Nanobody candidates against an actinomycete regulatory protein

The target is a regulatory protein from Actinomycetes, and the sequence shown may be only one of its domains.

Target: MRLLIDVSQVSFTVSREAEPKNDQNGVQRMDRNTKEPLFAVQLVAVDEGGAEVINVTVAGAVPPKVAKGQPVSPAELQAIPWAQNGRNGTAYRAKSITPVSTGTASGKSSGAAAS

Starting nanobody: QVQLVESGGGSVQAGGSLRLSCAASGNISSINMYGWFRQAPGKEREGVAALNIRLNYAYYADSVKGRFTVSLDNAKNTVYLQMNSLKPEDTALYYCAANRRLLVTEPLGAEKYKYWGQGTQVTVSA

A model of the two together, with the target as the first chain:
Amino acid sequence: MRLLIDVSQVSFTVSREAEPKNDQNGVQRMDRNTKEPLFAVQLVAVDEGGAEVINVTVAGAVPPKVAKGQPVSPAELQAIPWAQNGRNGTAYRAKSITPVSTGTASGKSSGAAAS
Amino acid sequence: QVQLVESGGGSVQAGGSLRLSCAASGNISSINMYGWFRQAPGKEREGVAALNIRLNYAYYADSVKGRFTVSLDNAKNTVYLQMNSLKPEDTALYYCAANRRLLVTEPLGAEKYKYWGQGTQVTVSA
Repeated sequence: MRLLIDVSQVSFTVSREAEPKNDQNGVQRMDRNTKEPLFAVQLVAVDEGGAEVINVTVAGAVPPKVAKGQPVSPAELQAIPWAQNGRNGTAYRAKSITPVSTGTASGKSSGAAAS
Repeated sequence: QVQLVESGGGSVQAGGSLRLSCAASGNISSINMYGWFRQAPGKEREGVAALNIRLNYAYYADSVKGRFTVSLDNAKNTVYLQMNSLKPEDTALYYCAANRRLLVTEPLGAEKYKYWGQGTQVTVSA
């Protein structure tokens, strides 16, 4: 089940640049539908309740061009609740992750290679 | 500036039902998560159920899934925990908790919650 999130009151900043999202064997995972490689970008999400560090999965031929510290907007951010082995959590996925506006700090994008 | 008051605890025989209530008051308009937690003597506090009210999605611990249901009455600002098919292992002090963050990675983690009630006792006899 994928739940679309209204993030209009949430700001996001990159805390770790895009990396290949791998399975337990180190093989990069692919989107089931598009067959594009999956990447994970770590974001700090801030709202009235404080900050939460989340990992956001994005599919694409190349990793999102975002840099540590850069404000970004995740398009169509989705929550994917999971329950396994007595644990509960939420995974996050976005259609894309792009800079919010003109960045004034580092604009260096991560070029993480697919594994 | 958020008050949470639990009620509805008590004693019941195994197989019975109880409904816990958590009345929320104060500055509650930006609360996005409510949770129910429990602590038995000599054990760590554990998450039982949580409700993200913005996403209208409920999380359950495996030990209570299918037996417990969390819900919200928006008009009364009251969160409920319906507990069915109760077992002696469900005996604990039950707490209501709340959090303003919309994005919460571990919704049953007690450390994620800022506001807490004082608890209501549930005792299930064999």

Residues are numbered sequentially along each chain, not by an antibody scheme. Every structure here is a computed model, and every outcome reflects how favorably a structure prediction model judged each variant's interface; nothing was measured.

1. The first candidate carried a single substitution, L to R at position 103, in CDR3. It came out far behind the starting design in the prediction. In the starting model, the binder's L103 sat against the target's I5, F12 and Y92, a largely greasy patch. With arginine there, the model no longer placed the side chain with any confidence, so there are no new contacts to read. A likely reason is that a long, charged side chain pays a heavy price for being buried among nonpolar neighbors. L103 stayed.

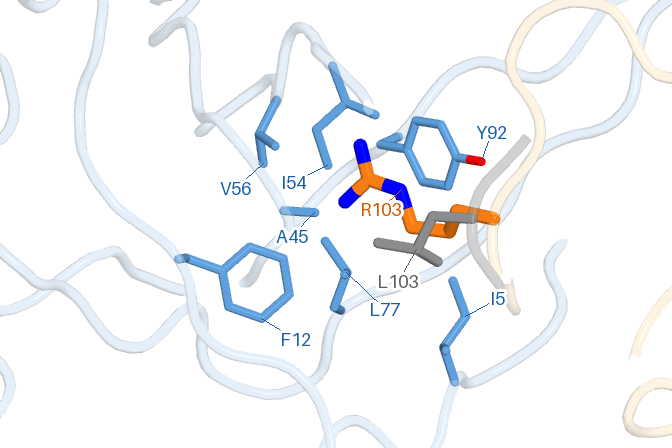
The binder's L to R substitution at position 103, with the old side chain in gray, the new one in orange and the target's I5, F12, A45, I54, V56, L77 and Y92 in blue, the variant being laid onto the earlier design's pose. Throughout, dashed lines are the polar contacts of just the one model drawn; the discussion ignores those that don't recur across predictions.

2. Next came R to H at position 101, also in CDR3. This candidate finished behind the best design so far, which was still the starting one. The binder's R101 had lain along the target's G49, G50 and A51 and formed a salt bridge with E52. H101 kept the contacts with those three small residues and added hydrogen bonds to D47 and to the backbone of G49, but the salt bridge was gone. Nearby, the binder's T105 also lost its side-chain contacts with E52. Histidine is shorter than arginine and mostly uncharged at neutral pH, so it probably answers the acidic E52 less well. R101 was kept.

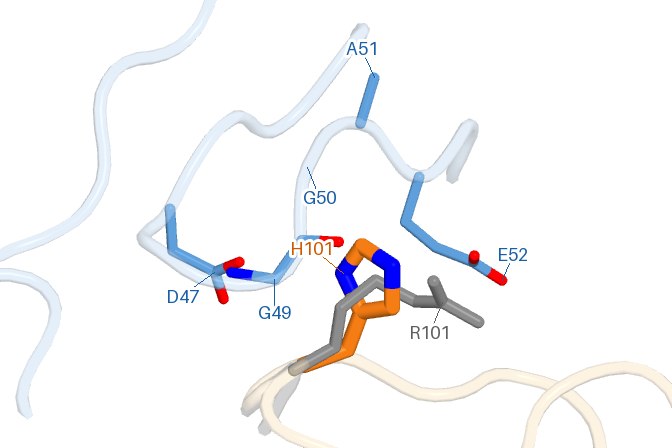
The binder's R to H substitution at position 101, near the target's D47, G49, G50, A51 and E52.

3. The third candidate changed Y to I at position 59, in CDR2. It came out level with the best design so far. Y59 had rested on the target's P81 and hydrogen-bonded to T90. I59 has no polar group in its side chain and gave up that hydrogen bond, but it held on to P81 and reached W82 and A83 as well. Other contacts shifted in both directions: the binder's D62 and K65 gained hydrogen bonds to the target's backbone, while Y60 lost its backbone hydrogen bond to N88. The added nonpolar contact may roughly offset the lost polar one. With no predicted gain, the tyrosine remained.

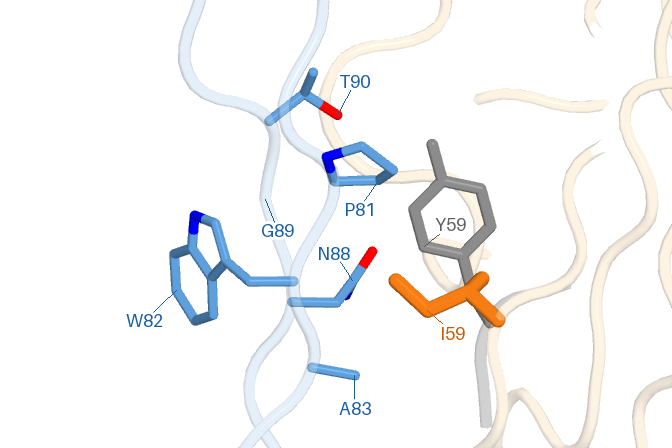
The binder's Y to I substitution at position 59, near the target's P81, W82, A83, N88, G89 and T90.

4. Two CDR3 substitutions were then made together, L to W at position 103 and L to Y at position 108. The pair fell far behind in the prediction. Before the change, L103 was in contact with the target's I5, F12 and Y92, and L108 lay against N88. Afterwards neither new side chain was placed reliably. Tryptophan is nonpolar enough for the surroundings of position 103 but much bulkier than leucine, so crowding is a plausible cause. Because the two changes came together, the loss cannot be assigned to either one. Both leucines stayed.

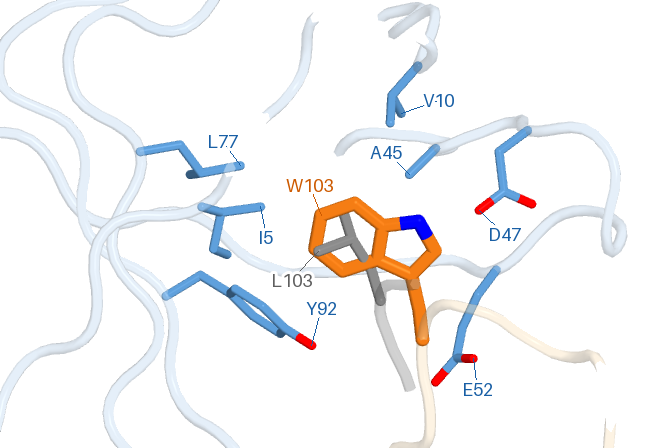
The binder's L to W substitution at position 103, near the target's I5, V10, A45, D47, E52, L77 and Y92.

5. The next candidate had one substitution, N to H at position 52, in CDR2. It came out ahead of the starting design and became the best design so far. Neither the old asparagine nor the new histidine made a steady contact with the target. The one gain noted elsewhere was that the binder's L103 now also touched the target's L77. That is a small change, and the contacts do not really explain the improvement. H52 was carried forward.

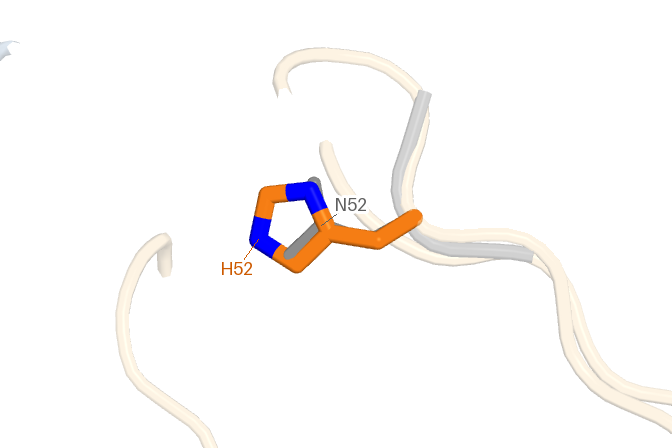
The binder's N to H substitution at position 52, where no target residue is close enough to be drawn.

6. Position 103 was changed again, this time L to F, together with R to N at position 100, both in CDR3. The candidate came out far behind. Residue 100 only grazed the target's D47, E48 and G49, as arginine and as asparagine alike. F103 touched more of the target than L103 had, keeping I5, F12, L77 and Y92 and adding V10, A45, E52 and I54. Meanwhile the binder's R101 lost its contacts with G50 and A51. More contacts did not bring a better prediction, perhaps because the larger ring is a tight fit, though the asparagine may have contributed. Neither change was kept.

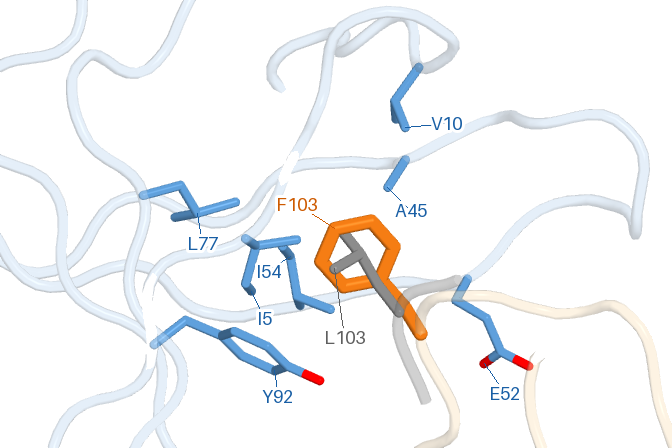
The binder's L to F substitution at position 103, near the target's I5, V10, A45, E52, I54, L77 and Y92.

7. A lone substitution, Y to M at position 57 in CDR2, followed. In the prediction it finished far behind the best design so far. Y57 had been in contact with the target's M1, L3 and P81. M57 kept L3 and P81 and exchanged M1 for A79, while the neighboring L55 of the binder lost its contact with L3. Methionine is nonpolar and fairly long, but it lacks tyrosine's flat aromatic ring, which may be what this spot rewards. Y57 was retained.

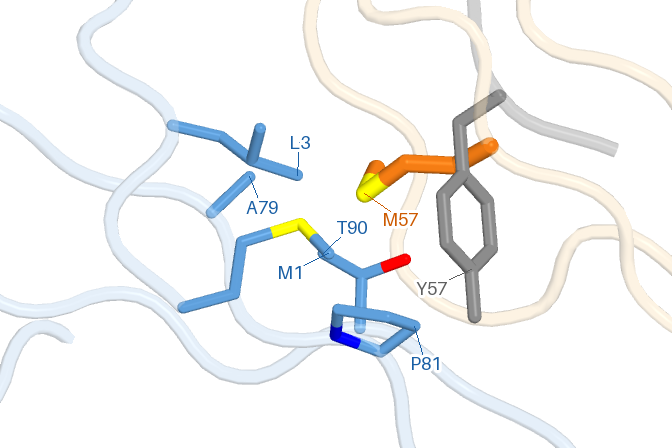
The binder's Y to M substitution at position 57, near the target's M1, L3, A79, P81 and T90.

8. Two CDR3 positions changed in the next candidate, R to L at position 100 and L to F at position 108. Together they came out ahead, giving a new best design so far. L100 still made only light contact, now with the target's D47 and G49, and F108 stayed against N88 as the leucine had. Around them, the binder's R101 gained a hydrogen bond to the backbone of A51 and contact with E52, while losing its contacts with G50 and A51; L55 reached A79. Charge alone would have favored an arginine near the acidic D47 and E48, so the contacts leave the gain only partly explained, and it belongs to the pair. L100 and F108 were both carried forward.

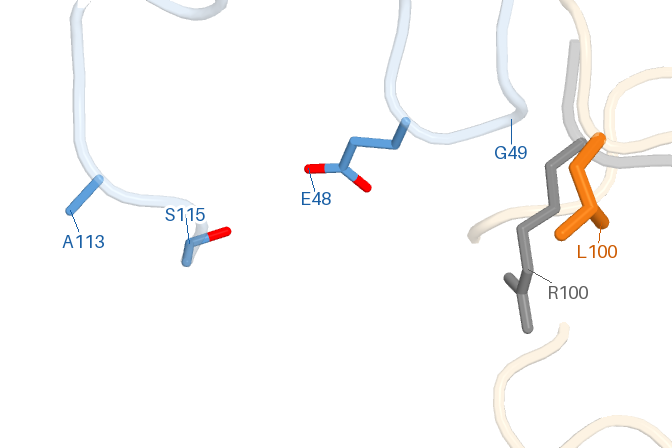
The binder's R to L substitution at position 100, near the target's E48, G49, A113 and S115.

9. The following candidate combined Y to S at position 57 with L to V at position 103. It came out far behind. S57 kept P81 but lost L3. V103 touched A45, I54 and Y92, giving up the leucine's contacts with I5, F12 and L77. Elsewhere, the binder's L55 lost I5, and T105 lost its backbone-to-backbone hydrogen bond with T90. Both new side chains are smaller than the ones they replaced, so less nonpolar surface was probably covered, but the shares of the two changes cannot be separated. Y57 and L103 both stayed.

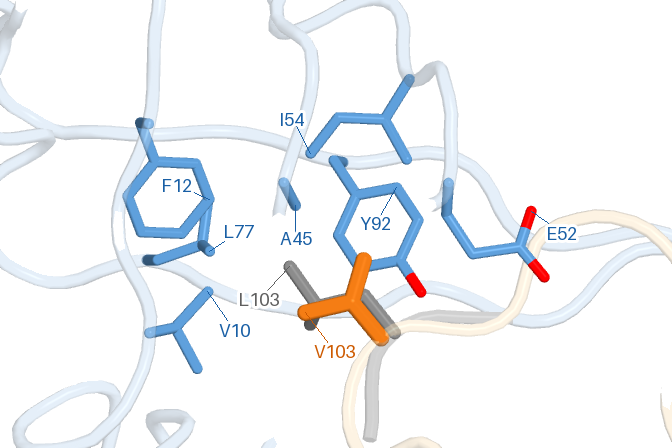
The binder's L to V substitution at position 103, near the target's V10, F12, A45, E52, I54, L77 and Y92.

10. N to T at position 99 and R to K at position 101, both in CDR3, were tried as a pair. This candidate came out ahead and took over as the best design so far. Residue 99 made no steady contact before or after. K101 kept the salt bridge with the target's E52, the hydrogen bond to the backbone of A51 and the contact with G49, losing only the arginine's packing against E52. The binder's S30 gained a hydrogen bond to E48, and L100 settled against that same residue. Lysine preserves the positive charge that E52 can pair with, which fits the result, although the threonine may have helped. T99 and K101 were carried forward.

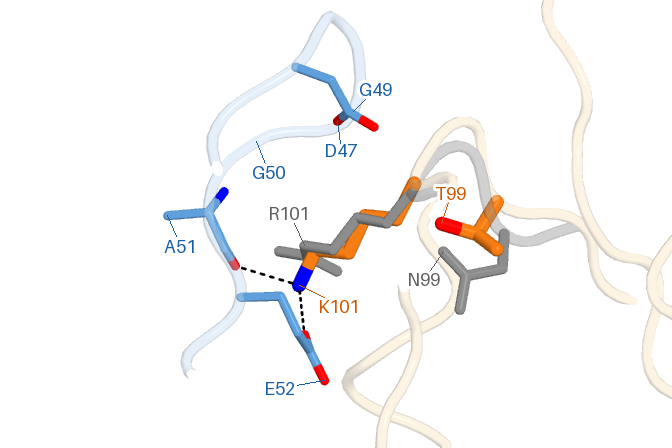
The binder's R to K substitution at position 101 and N to T at position 99, near the target's D47, G49, G50, A51 and E52.

11. The next pair was L to H at position 55, in CDR2, and E to D at position 106, in CDR3. It came out behind the best design so far. L55 had touched the target's L3, I5 and A79; H55 kept only L3. E106 had formed a salt bridge with R87, whereas D106 merely brushed N88. The binder's L102 also lost V7, and L103 lost L77. Aspartate carries the same charge as glutamate on a shorter side chain, which may leave it short of R87, but the histidine could equally account for the drop. Both original residues were kept.

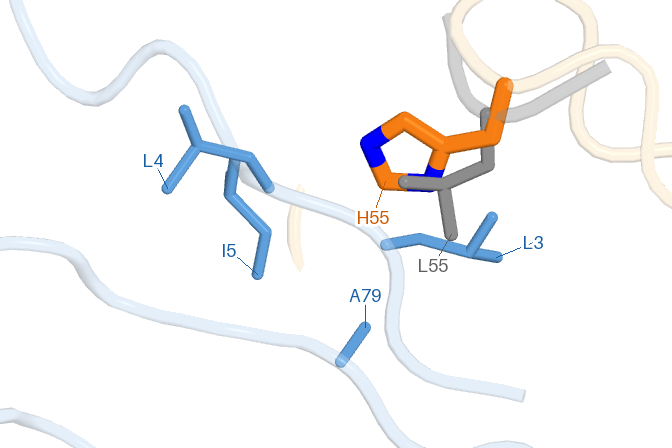
The binder's L to H substitution at position 55, near the target's L3, L4, I5 and A79.

12. Y to K at position 59 and E to L at position 106 were then introduced together. The candidate fell far behind in the prediction. Y59 had contacted the target's P81 and hydrogen-bonded to T90, and E106 had paired with R87. Neither replacement was positioned with confidence. Leucine has no charge to offer R87, which probably hurt, but the lysine's share is unknown. Y59 and E106 stayed.

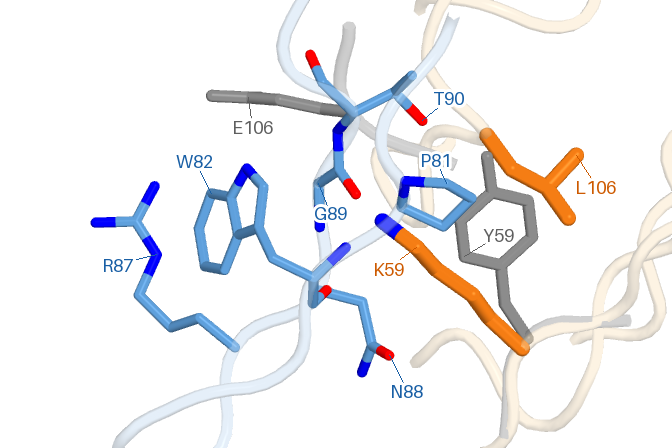
The binder's Y to K substitution at position 59 and E to L at position 106, laid onto the earlier design's pose near the target's P81, W82, R87, N88, G89 and T90.

13. Another CDR3 pair combined L to Q at position 100 with P to Y at position 107. It came out far behind. Q100 stayed against the target's E48, as L100 had. Y107 kept G89, exchanged N88 for T90 and added a hydrogen bond to T90. The losses lay nearby: the binder's S30 no longer hydrogen-bonded to E48, and T105 lost its side-chain hydrogen bond and packing with E52. A bulky tyrosine in place of a compact proline may have disturbed this stretch of the loop, though the glutamine cannot be ruled out. L100 and P107 were retained.

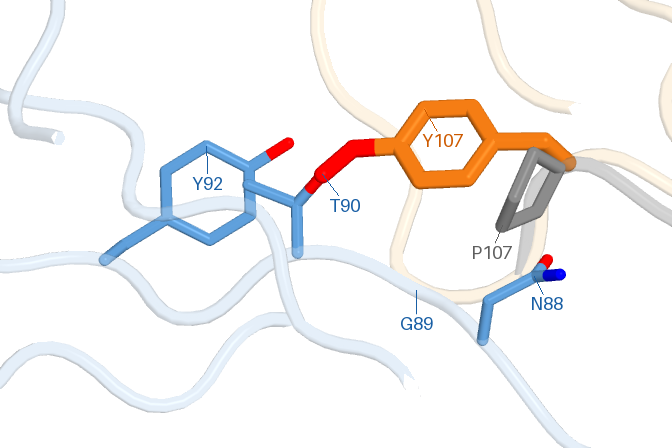
The binder's P to Y substitution at position 107, near the target's N88, G89, T90 and Y92.

14. Position 101 was revisited alone, with K to Y. In the prediction this came out far behind. Y101 leaned on the target's G49, G50, A51 and E52 and hydrogen-bonded to the backbone of G49, so it touched more residues than the lysine had. What it lacked was the salt bridge with E52, and the binder's T105 lost its packing against E52 and I54. Tyrosine carries no positive charge to pair with the acidic E52, a likely reason for the fall. K101 stayed.

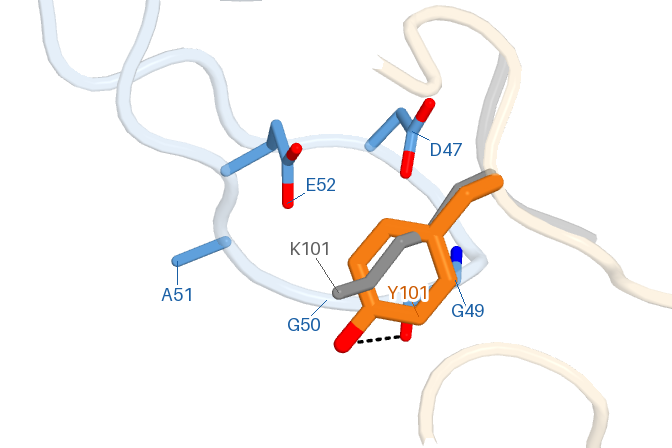
The binder's K to Y substitution at position 101, near the target's D47, G49, G50, A51 and E52.

15. The last candidate paired L to T at position 100 with L to E at position 103. It too came out far behind. L100 had rested against the target's E48, and L103 against I5, F12, I54, L77 and Y92. Neither new side chain was placed with confidence. A negative charge among mostly nonpolar neighbors is an unfavorable match, probably a large part of the problem, though the threonine changed at the same time. Both leucines remained.

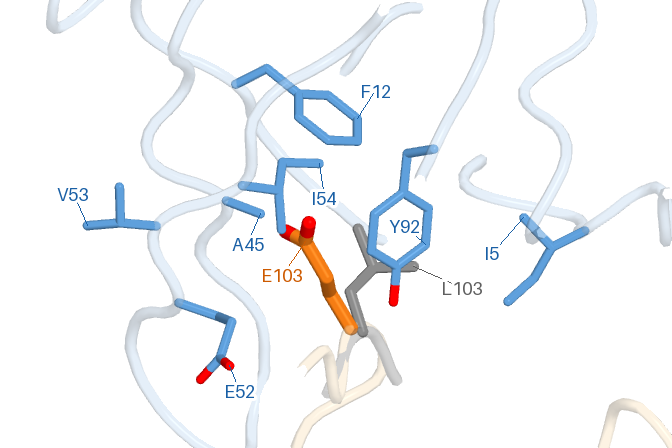
The binder's L to E substitution at position 103, laid onto the earlier design's pose near the target's I5, F12, A45, E52, V53, I54 and Y92.

The best design overall is the one reached with the tenth candidate. It differs from the starting nanobody by H52, T99, L100, K101 and F108, and it came out far ahead of it in the prediction.

Final nanobody: QVQLVESGGGSVQAGGSLRLSCAASGNISSINMYGWFRQAPGKEREGVAALHIRLNYAYYADSVKGRFTVSLDNAKNTVYLQMNSLKPEDTALYYCAATLKLLVTEPFGAEKYKYWGQGTQVTVSA

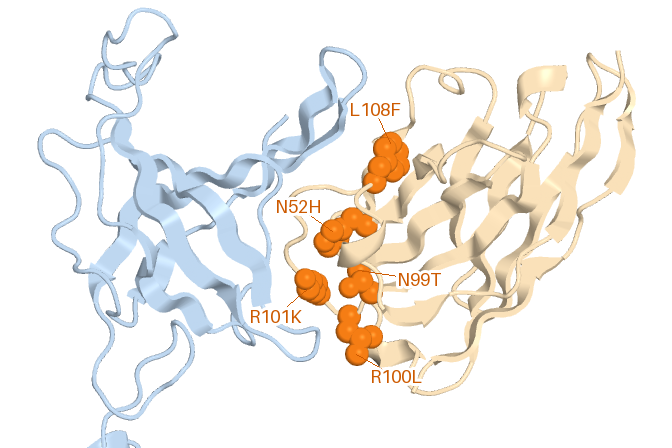
The whole final complex, with the target in pale blue, the binder in pale orange and the side chains that differ from the start as orange spheres.

What this target wants from a binder

The predictions favor a leucine at position 103, held among the target's I5, F12, I54, L77 and Y92. Arginine failed there on its own, and tryptophan, phenylalanine, valine and glutamate all failed in pairs, so both charge and a change of size look risky. Position 101 calls for a positive charge facing E52: arginine and lysine both served, while histidine and tyrosine, each tested alone, came out behind despite making other contacts. Position 57 favors tyrosine against L3 and P81; methionine alone cost a great deal, and serine failed alongside another change.

Other lessons are less certain. Leucine at position 55 and glutamate at position 106, which pairs with R87, are worth keeping, but they were only changed together or with other residues. Position 59 tolerated isoleucine, while lysine failed in a pair. At position 100 leucine appeared in a winning pair, and glutamine and threonine in losing ones. Phenylalanine at position 108 and proline at position 107 also look sensible on similarly shared evidence. Histidine at position 52 helped without touching the target, a reminder that contacts do not account for everything. Nor is adding contacts a safe goal in itself: phenylalanine at 103 and tyrosine at 101 both touched more of the target and still came out far behind.